The starting design was a 66-residue minibinder that laid two helices against a bacterial putative restriction endonuclease domain-containing protein.

Target: MGTQTVQTRRFSRQDYERLVAEGFFHPEERLELVDGELVMMTPQGSRHATAVRLTEDALRAVFGIGFDVRVQLPLALDPDSEPEPDLAVVVGSPRDYRDAHPQTAVLIVEVTDTTRSYDRERKARLYARAGIPEYWIVNLLEGYVEIYRHPAIVSSSDAAYQSRSIASSSDTISPVAAPERSLAVADLLP

Starting design: MRRRDDSDDDERRLAELRELYRGLLALHREELRLAREDPGSSDEEIATLIRQIEHAQRQGDENFRR

Co-folded model of the target and the binder:
């Protein structure tokens, strides 16, 4: 049990990107790097995929010109993290990121159909630490959206969102970065 | 294009890549071991992990046997 059980080593984002460039990951793998840890993303079910597509359409309608809605693409958030959130809204156009992934976003959205709290807490901490002003969890199991705002560093090694609210299927949401616009929660749910 | 560094730098870069590769294999092997021990794991999940290991090994064979 001892010496061949190598502690799962941590990977820097630079190391991770080198492994990607050298082709060590199977082409069908969907991975993220979170705090130096490689995380394999579960295959998507049809309800998850539908919600991602519905949310993409709603976000493109709300944000419009000057923003790019990115679907399951990398964000280079810090030296040890490169997540691939289900959706991210970034400033600019697709060509602005031709040579490097975005390092921030005005909104990140994750779609979930599970109750695994560890992954949710880890992602929220990561996004708050990166200063992402707004983070949504589209909760397919319960049929609502959890809205996190006001990221803050709470200690030298920790971060959190200072605001959490729930928007039900009968509610609308006005994103922080598009406050004069709104979308219906029901439009995000399959 | 213009040659940059001598063979010592190439050897160092290759050694660094080999170490990353070993770390990746260790991770995938641990994931496979855990999946085999979990009664909730499907045959498809296990097959996927095996394909990931085999792919990484082929890339290692190509990078480190020349």
């Amino acid at each position: 049990m001892g010496t061949q059980t190598v502690q799962t080593r941590r990977f820097s984002r630079q190391d991770y990107e080198r492994l990607v460039a050298e082709g060590f990951f199977h082409p069908e793998e969907r991975l993220e790097l979170v705090d130096g840890e490689l995380v394999m993303m579960t295959p998507q079910g049809s309800r998850h995929a539908t919600a991602v597509r519905l949310t993409e359409d709603a976000l493109r309608a709300v944000f419009g010109i000057g923003f790019d809605v990115r679907v399951q693409l990398p964000l280079a958030l810090d030296p040890d993290s490169e997540p691939e959130p289900d959706l991210a809204v970034v400033v600019g156009s697709p060509r602005d990121y031709r040579d490097a992934h975005p390092q921030t976003a005005v909104l990140i959205v994750e779609v979930t159909d599970t109750t695994r709290s560890y992954d949710r807490e880890r992602k929220a901490r990561l996004y708050a630490r990166a200063g992402i002003p707004e983070y949504w969890i589209v909760n397919l199991l319960e049929g609502y959206v959890e809205i996190y705002r006001h990221p803050a560093i709470v200690s030298s090694s920790d971060a959190a969102y200072q605001s959490r609210s729930i928007a039900s299927s009968s509610d609308t949401i006005s994103p922080v970065a598009a406050p004069e616009r709104s979308l219906a929660v029901a439009d995000l749910l399959p | 294009m213009r040659r940059r560094d001598d063979s010592d730098d190439d050897e160092r870069r290759l050694a660094e890549l080999r170490e990353l590769y070993r770390g990746l294999l260790a991770l995938h092997r641990e994931e496979l071991r855990l999946a085999r021990e979990d009664p909730g794991s499907s045959d498809e999940e296990i097959a996927t992990l095996i394909r990931q290991i085999e792919h990484a090994q082929r890339q290692g064979d190509e990078n480190f046997r020349r």

The binder's Leu17, Tyr21 and Leu24 in helix 1, His55, Gln59 and Asn63 in helix 2, and Phe64 in the tail gathered around Phe24, a target loop residue. Helix 1 also met the target's helix at Arg18 and a strand at Leu38. Every structure and binding verdict here came from computation, with nothing measured experimentally. Each mutant was built on and compared with the template, the best design up to that point.

## Mutant 1: Arg13Asn and Phe64Leu

The binder's Arg13 made a backbone hydrogen bond with target Arg18, and Phe64 rested on target Phe24. The mutant ranked worse and was dropped. Asn13 kept the bond, but Leu64 found no lasting contact. Losing the aromatic pairing may have hurt, though neither swap was tested alone.

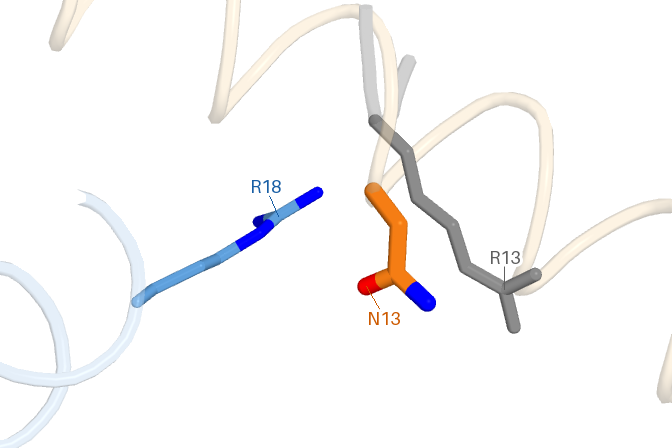
Arg13Asn beside target Arg18, with the old side chain gray, the new one orange and the target blue. Dashes in these pictures mark polar contacts in a single prediction; the description keeps to bonds found in a majority of the models.

## Mutant 2: Ala56Ile and Asp61Arg

In helix 2, Ala56 only grazed target Phe24, and Asp61 had no stable partner on the target. This pair gave a better predicted binder, which became the template. Ile56 packed against Phe24, Arg61 stayed clear of the target, and the binder's His28 gained target Glu29 and Met40. Extra hydrophobic cover for the ring was a plausible reason, although the charge reversal could also have contributed.

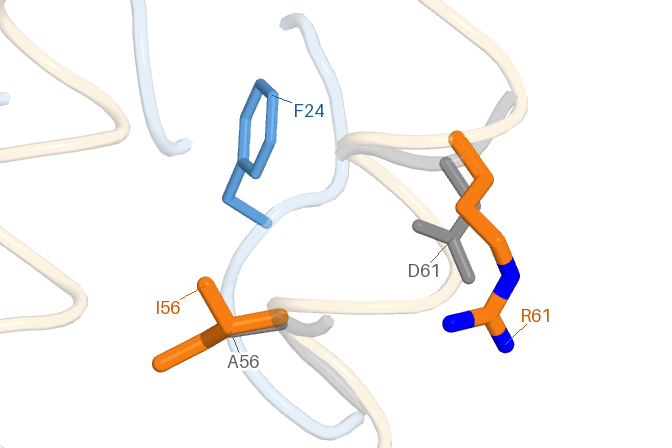
Ala56Ile and Asp61Arg with target Phe24.

## Mutant 3: Ile56Val

This swap trimmed a methyl group from the newly installed contact with target Phe24. The ranking hardly moved, so Ile56 stayed. Val56 only brushed the ring, while the binder's Arg51 gained a salt bridge to target Glu28. Either close packing here mattered little or the new bridge compensated.

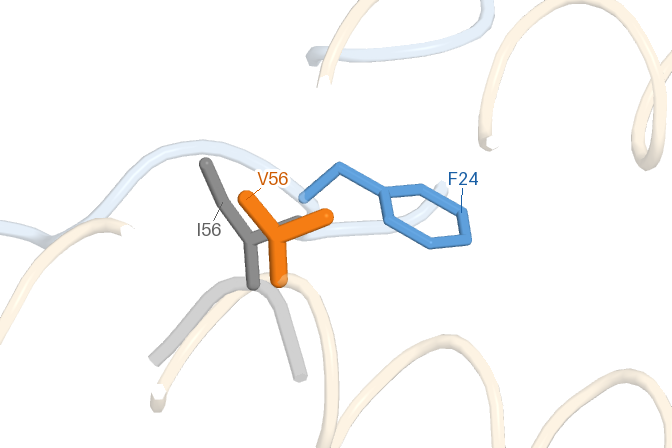
Ile56Val next to target Phe24.

## Mutant 4: Gly23Ala and Gln59Ile

The binder's Gly23, in helix 1, scarcely reached target Arg9 and Phe11; its Gln59 lay against target Gly23 and Phe24. The mutant ranked better, and both swaps were carried forward. Ala23 packed on Arg9 and Phe11, and Ile59 kept the glutamine's neighbors. Alanine adds a methyl and favors helices, while isoleucine offers an aromatic ring a nonpolar surface, so either could have helped.

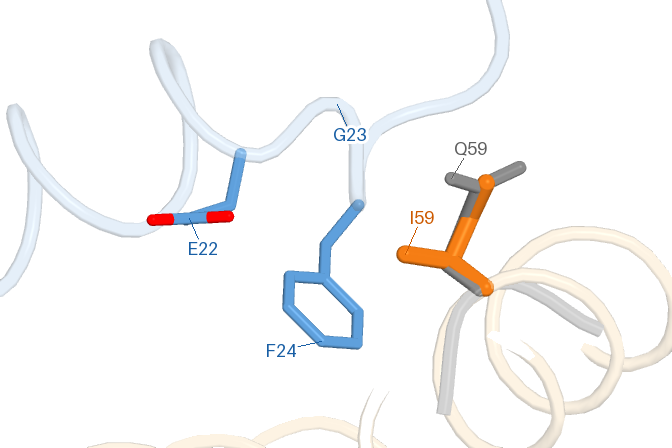
Gln59Ile with target Glu22, Gly23 and Phe24.

## Mutant 5: Leu14Ala and Glu31Lys

In helix 1, Leu14 skimmed target Arg18 and Glu31 leaned on target Met40. Predicted binding was essentially unchanged, and the template stood. Both replacements kept the same contacts. Methionine is uncharged and can pack against the carbon stem of either glutamate or lysine, which may explain the indifference.

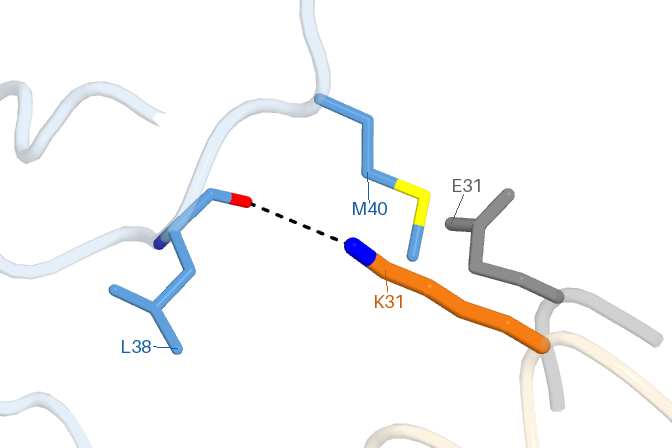
Glu31Lys near target Leu38 and Met40.

## Mutant 6: Glu30Ile and Gln52Glu

The binder's Glu30 had no persistent target contact, while Gln52 in helix 2 touched target Glu29. The result was a poorer predicted binder and was set aside. Ile30 reached target Val6, but Glu52 put a negative charge close to Glu29. That repulsion may have outweighed the added packing.

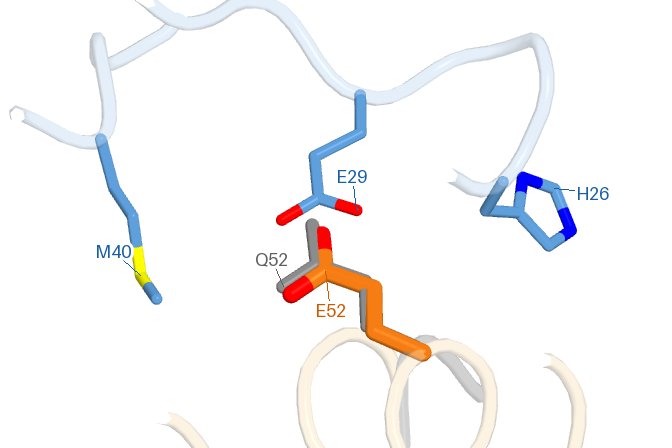
Gln52Glu among target His26, Glu29 and Met40.

## Mutant 7: Leu14Phe and Leu17Met

The binder's Leu14 lay at the fringe of target Arg18, whereas Leu17 nestled among target Arg18, Glu22 and Phe24. Ranking worse, this mutant left the template in place. Phe14 made no consistent contact, and Met17 kept the leucine's partners. The contacts offered no clear explanation, though methionine's flexibility can make it costlier to hold still.

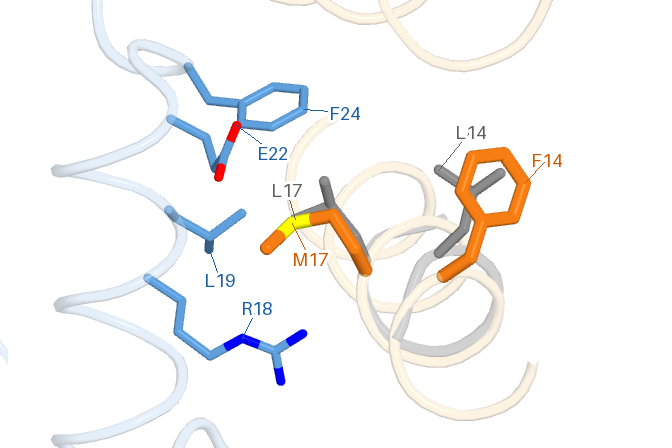
Leu17Met and Leu14Phe with target Arg18, Leu19, Glu22 and Phe24.

## Mutant 8: Tyr21Phe and Ala23Phe

In helix 1, Tyr21 lay on target Phe24, and Ala23 on target Arg9 and Phe11. The mutant was a poorer predicted binder and was not kept. Each phenylalanine touched the same residues as its predecessor, leaving the cause uncertain. A ring may have crowded position 23, or the tyrosine's hydroxyl may have mattered.

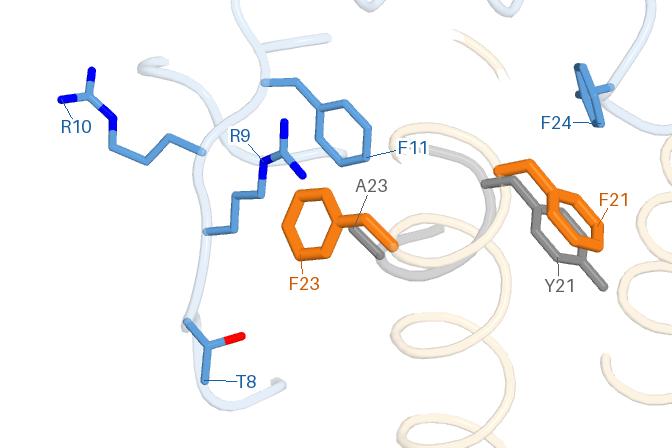
Ala23Phe and Tyr21Phe with target Arg9, Phe11 and Phe24.

## Mutant 9: Glu16Gln and Ile59Tyr

The binder's Glu16 formed a salt bridge with target Arg18, and Ile59 covered target Gly23 and Phe24. This mutant ranked far worse and was discarded. Gln16 retained only a hydrogen bond to Arg18. Tyr59 hydrogen-bonded to target Glu22 but left Gly23, while the binder's Ile56 lost Phe24 and its Leu24 lost target Leu19. Both the missing charge pair and packing disturbed by the bulky tyrosine were plausible causes.

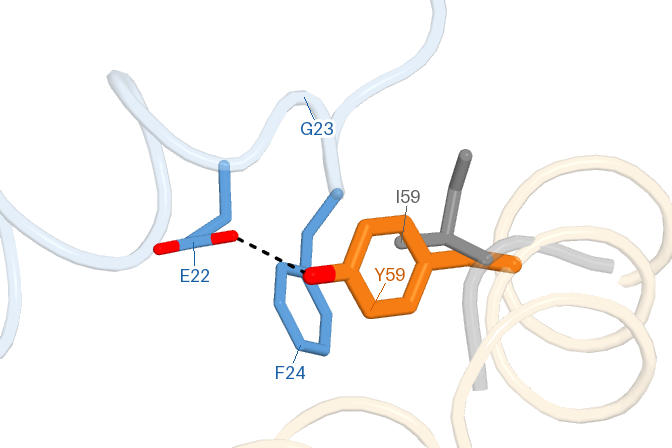
Ile59Tyr against target Glu22, Gly23 and Phe24.

## Mutant 10: Gly60Trp

Gly60, in helix 2, made only glancing contact with target Phe24. With tryptophan there, the design ranked about the same, and the swap was not adopted. Trp60 did pack on Phe24, and the binder's Phe64 gained target Glu22 as its Leu17 lost it. Perhaps Phe24 was already so well enclosed that more bulk added little.

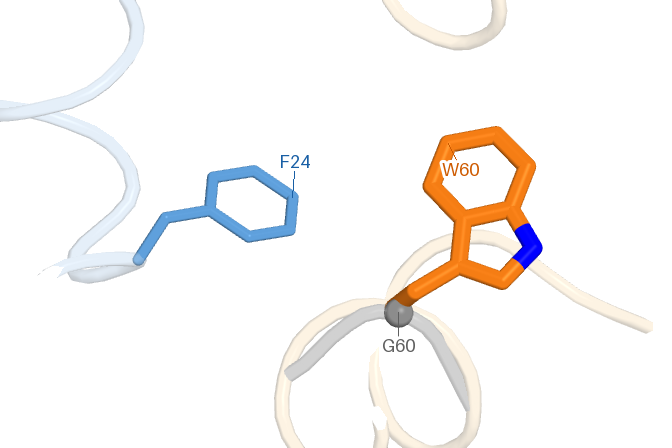
Gly60Trp beside target Phe24.

## Mutant 11: Leu24Ile and Ile56Val

The binder's Leu24 sat against target Leu19, Phe24 and Phe25, and Ile56 against target Phe24. The mutant was neither a better nor a poorer predicted binder, so the template remained. Ile24 kept those neighbors and added target Phe11, while Val56 still reached Phe24. This hydrophobic patch seemed to tolerate modest changes in aliphatic shape.

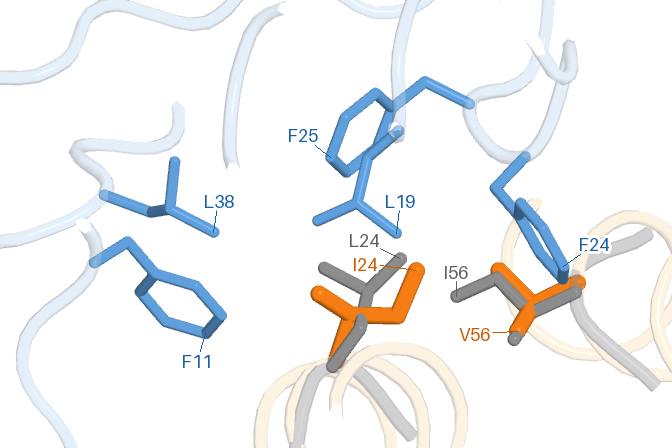
Leu24Ile and Ile56Val with target Phe11, Leu19, Phe24 and Phe25.

## Mutant 12: Leu17Phe and Phe64Ile

The binder's Leu17 spanned target Arg18, Glu22 and Phe24, while Phe64 touched Phe24 only lightly in this template. A far poorer predicted binder resulted, and it was rejected. Phe17 held only Phe24, Ile64 had no regular contact, and the binder's Arg13 lost its bond to Arg18. A rigid ring may have fitted badly between the target's helix and loop, although the tail swap could have shared the cost.

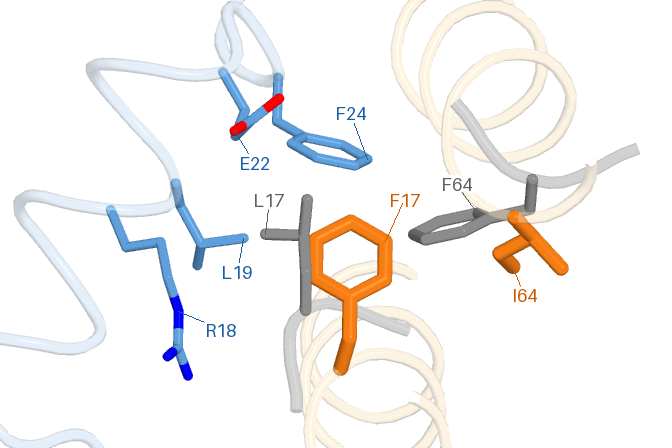
Leu17Phe and Phe64Ile with target Arg18, Leu19, Glu22 and Phe24.

## Mutant 13: Leu27Trp

Leu27, in helix 1, rested on Leu38 in a target strand. The mutant ranked better and took over as the template. Trp27 kept Leu38 and extended to target Thr8, Leu31 and Met40. With no other swap present, the gain belonged to tryptophan, whose broad ring probably covered a largely nonpolar surface that leucine could not span.

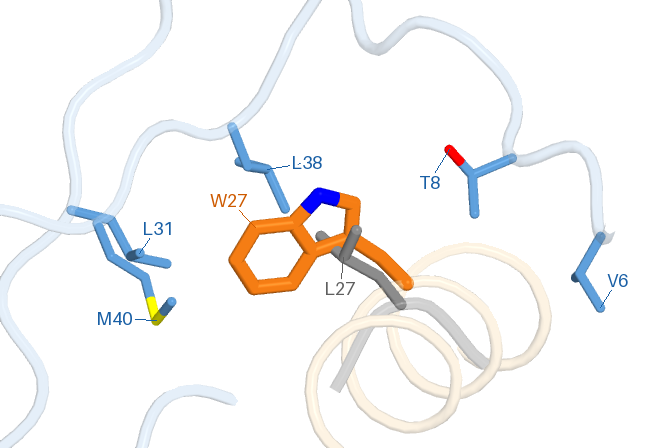
Leu27Trp among target Thr8, Leu31, Leu38 and Met40.

## Mutant 14: Arg13Pro and Gln52Asn

The binder's Arg13 had its backbone hydrogen bond with target Arg18, and Gln52 adjoined target Glu29. The ranking stayed about level, and neither swap was retained. Pro13 lost the bond, but Asn52 hydrogen-bonded to Glu29 and the binder's Arg51 paired with target Glu28. Gains and losses may have cancelled; a neutral amide seemed acceptable beside Glu29.

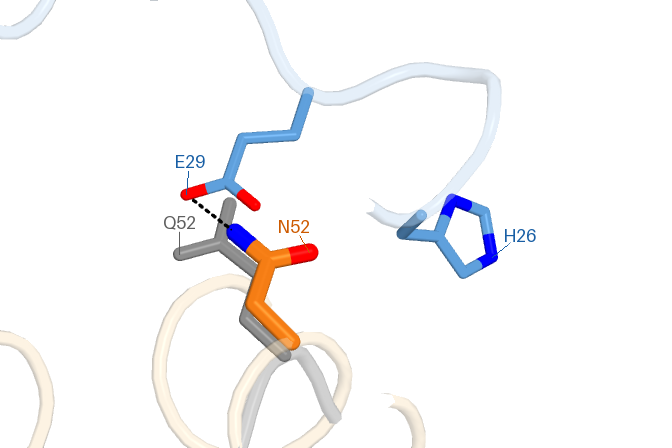
Gln52Asn near target His26 and Glu29.

## Mutant 15: Arg13Ala and Leu20Met

Arg13 was again the binder's link to target Arg18, while Leu20 lay on Asp15 and Leu19 in the target's helix. This mutant ranked worse, so the template was kept. Ala13 lost contact, and Met20 added Arg18 to the leucine's partners. Since the proline mutant had lost the same bond without falling in rank, a poorer methionine fit was possible, but the contacts did not settle it.

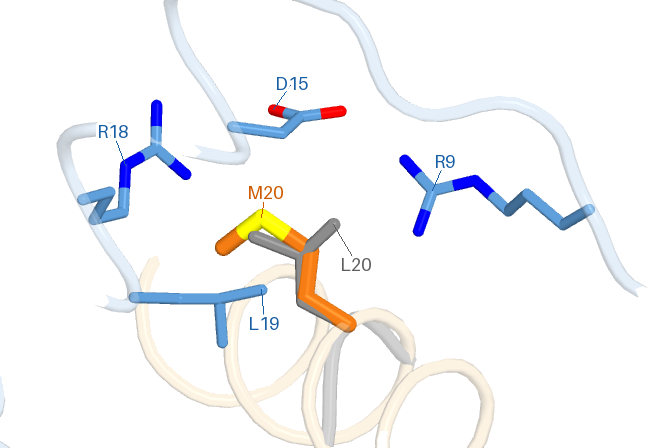
Leu20Met with target Asp15, Arg18 and Leu19.

## What the target wants

The best design overall was mutant 13, carrying Gly23Ala, Leu27Trp, Ala56Ile, Gln59Ile and Asp61Arg. It ranked far better than the start, with a confidently predicted interface.

Final design: MRRRDDSDDDERRLAELRELYRALLAWHREELRLAREDPGSSDEEIATLIRQIEHIQRIGRENFRR

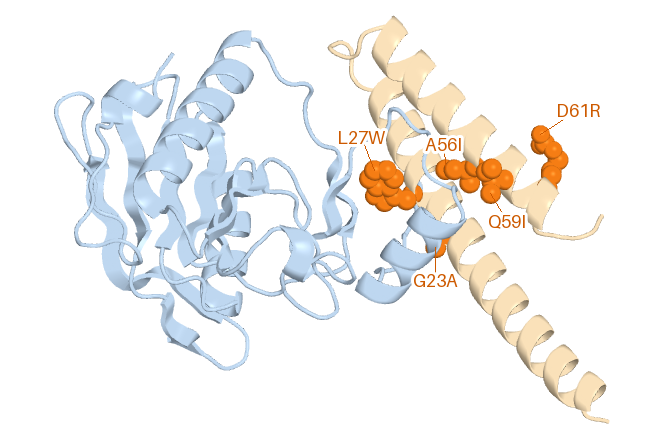
The final complex, with the target pale blue, the binder pale orange and the side chains changed from the start as orange spheres.

The predictions favored a mostly nonpolar collar around target Phe24: the binder's Leu17, Tyr21, Ile59 and Phe64, with leucine or isoleucine at 24 and isoleucine or valine at 56. They also favored tryptophan at binder position 27, over target Leu31, Leu38 and Met40, the only gain traced to a single swap. Small Ala23 faced target Arg9 and Phe11, and Leu20 faced target Leu19.

At the polar edges, the preferred design paired Glu16 with target Arg18, His55 with the backbone of target Gly23, and His28 and a neutral amide at 52 with target Glu29.

The predictions argued against an acid at binder position 52, removing the charge at 16, aromatic rings at 17, 23 or 59, methionine at 17 or 20, and aliphatic replacements for Phe64. Each warning came from paired swaps and so remained tentative. Added bulk paid off where it reached uncovered hydrophobic surface, but brought no predicted gain beside the already enclosed target Phe24 at position 60.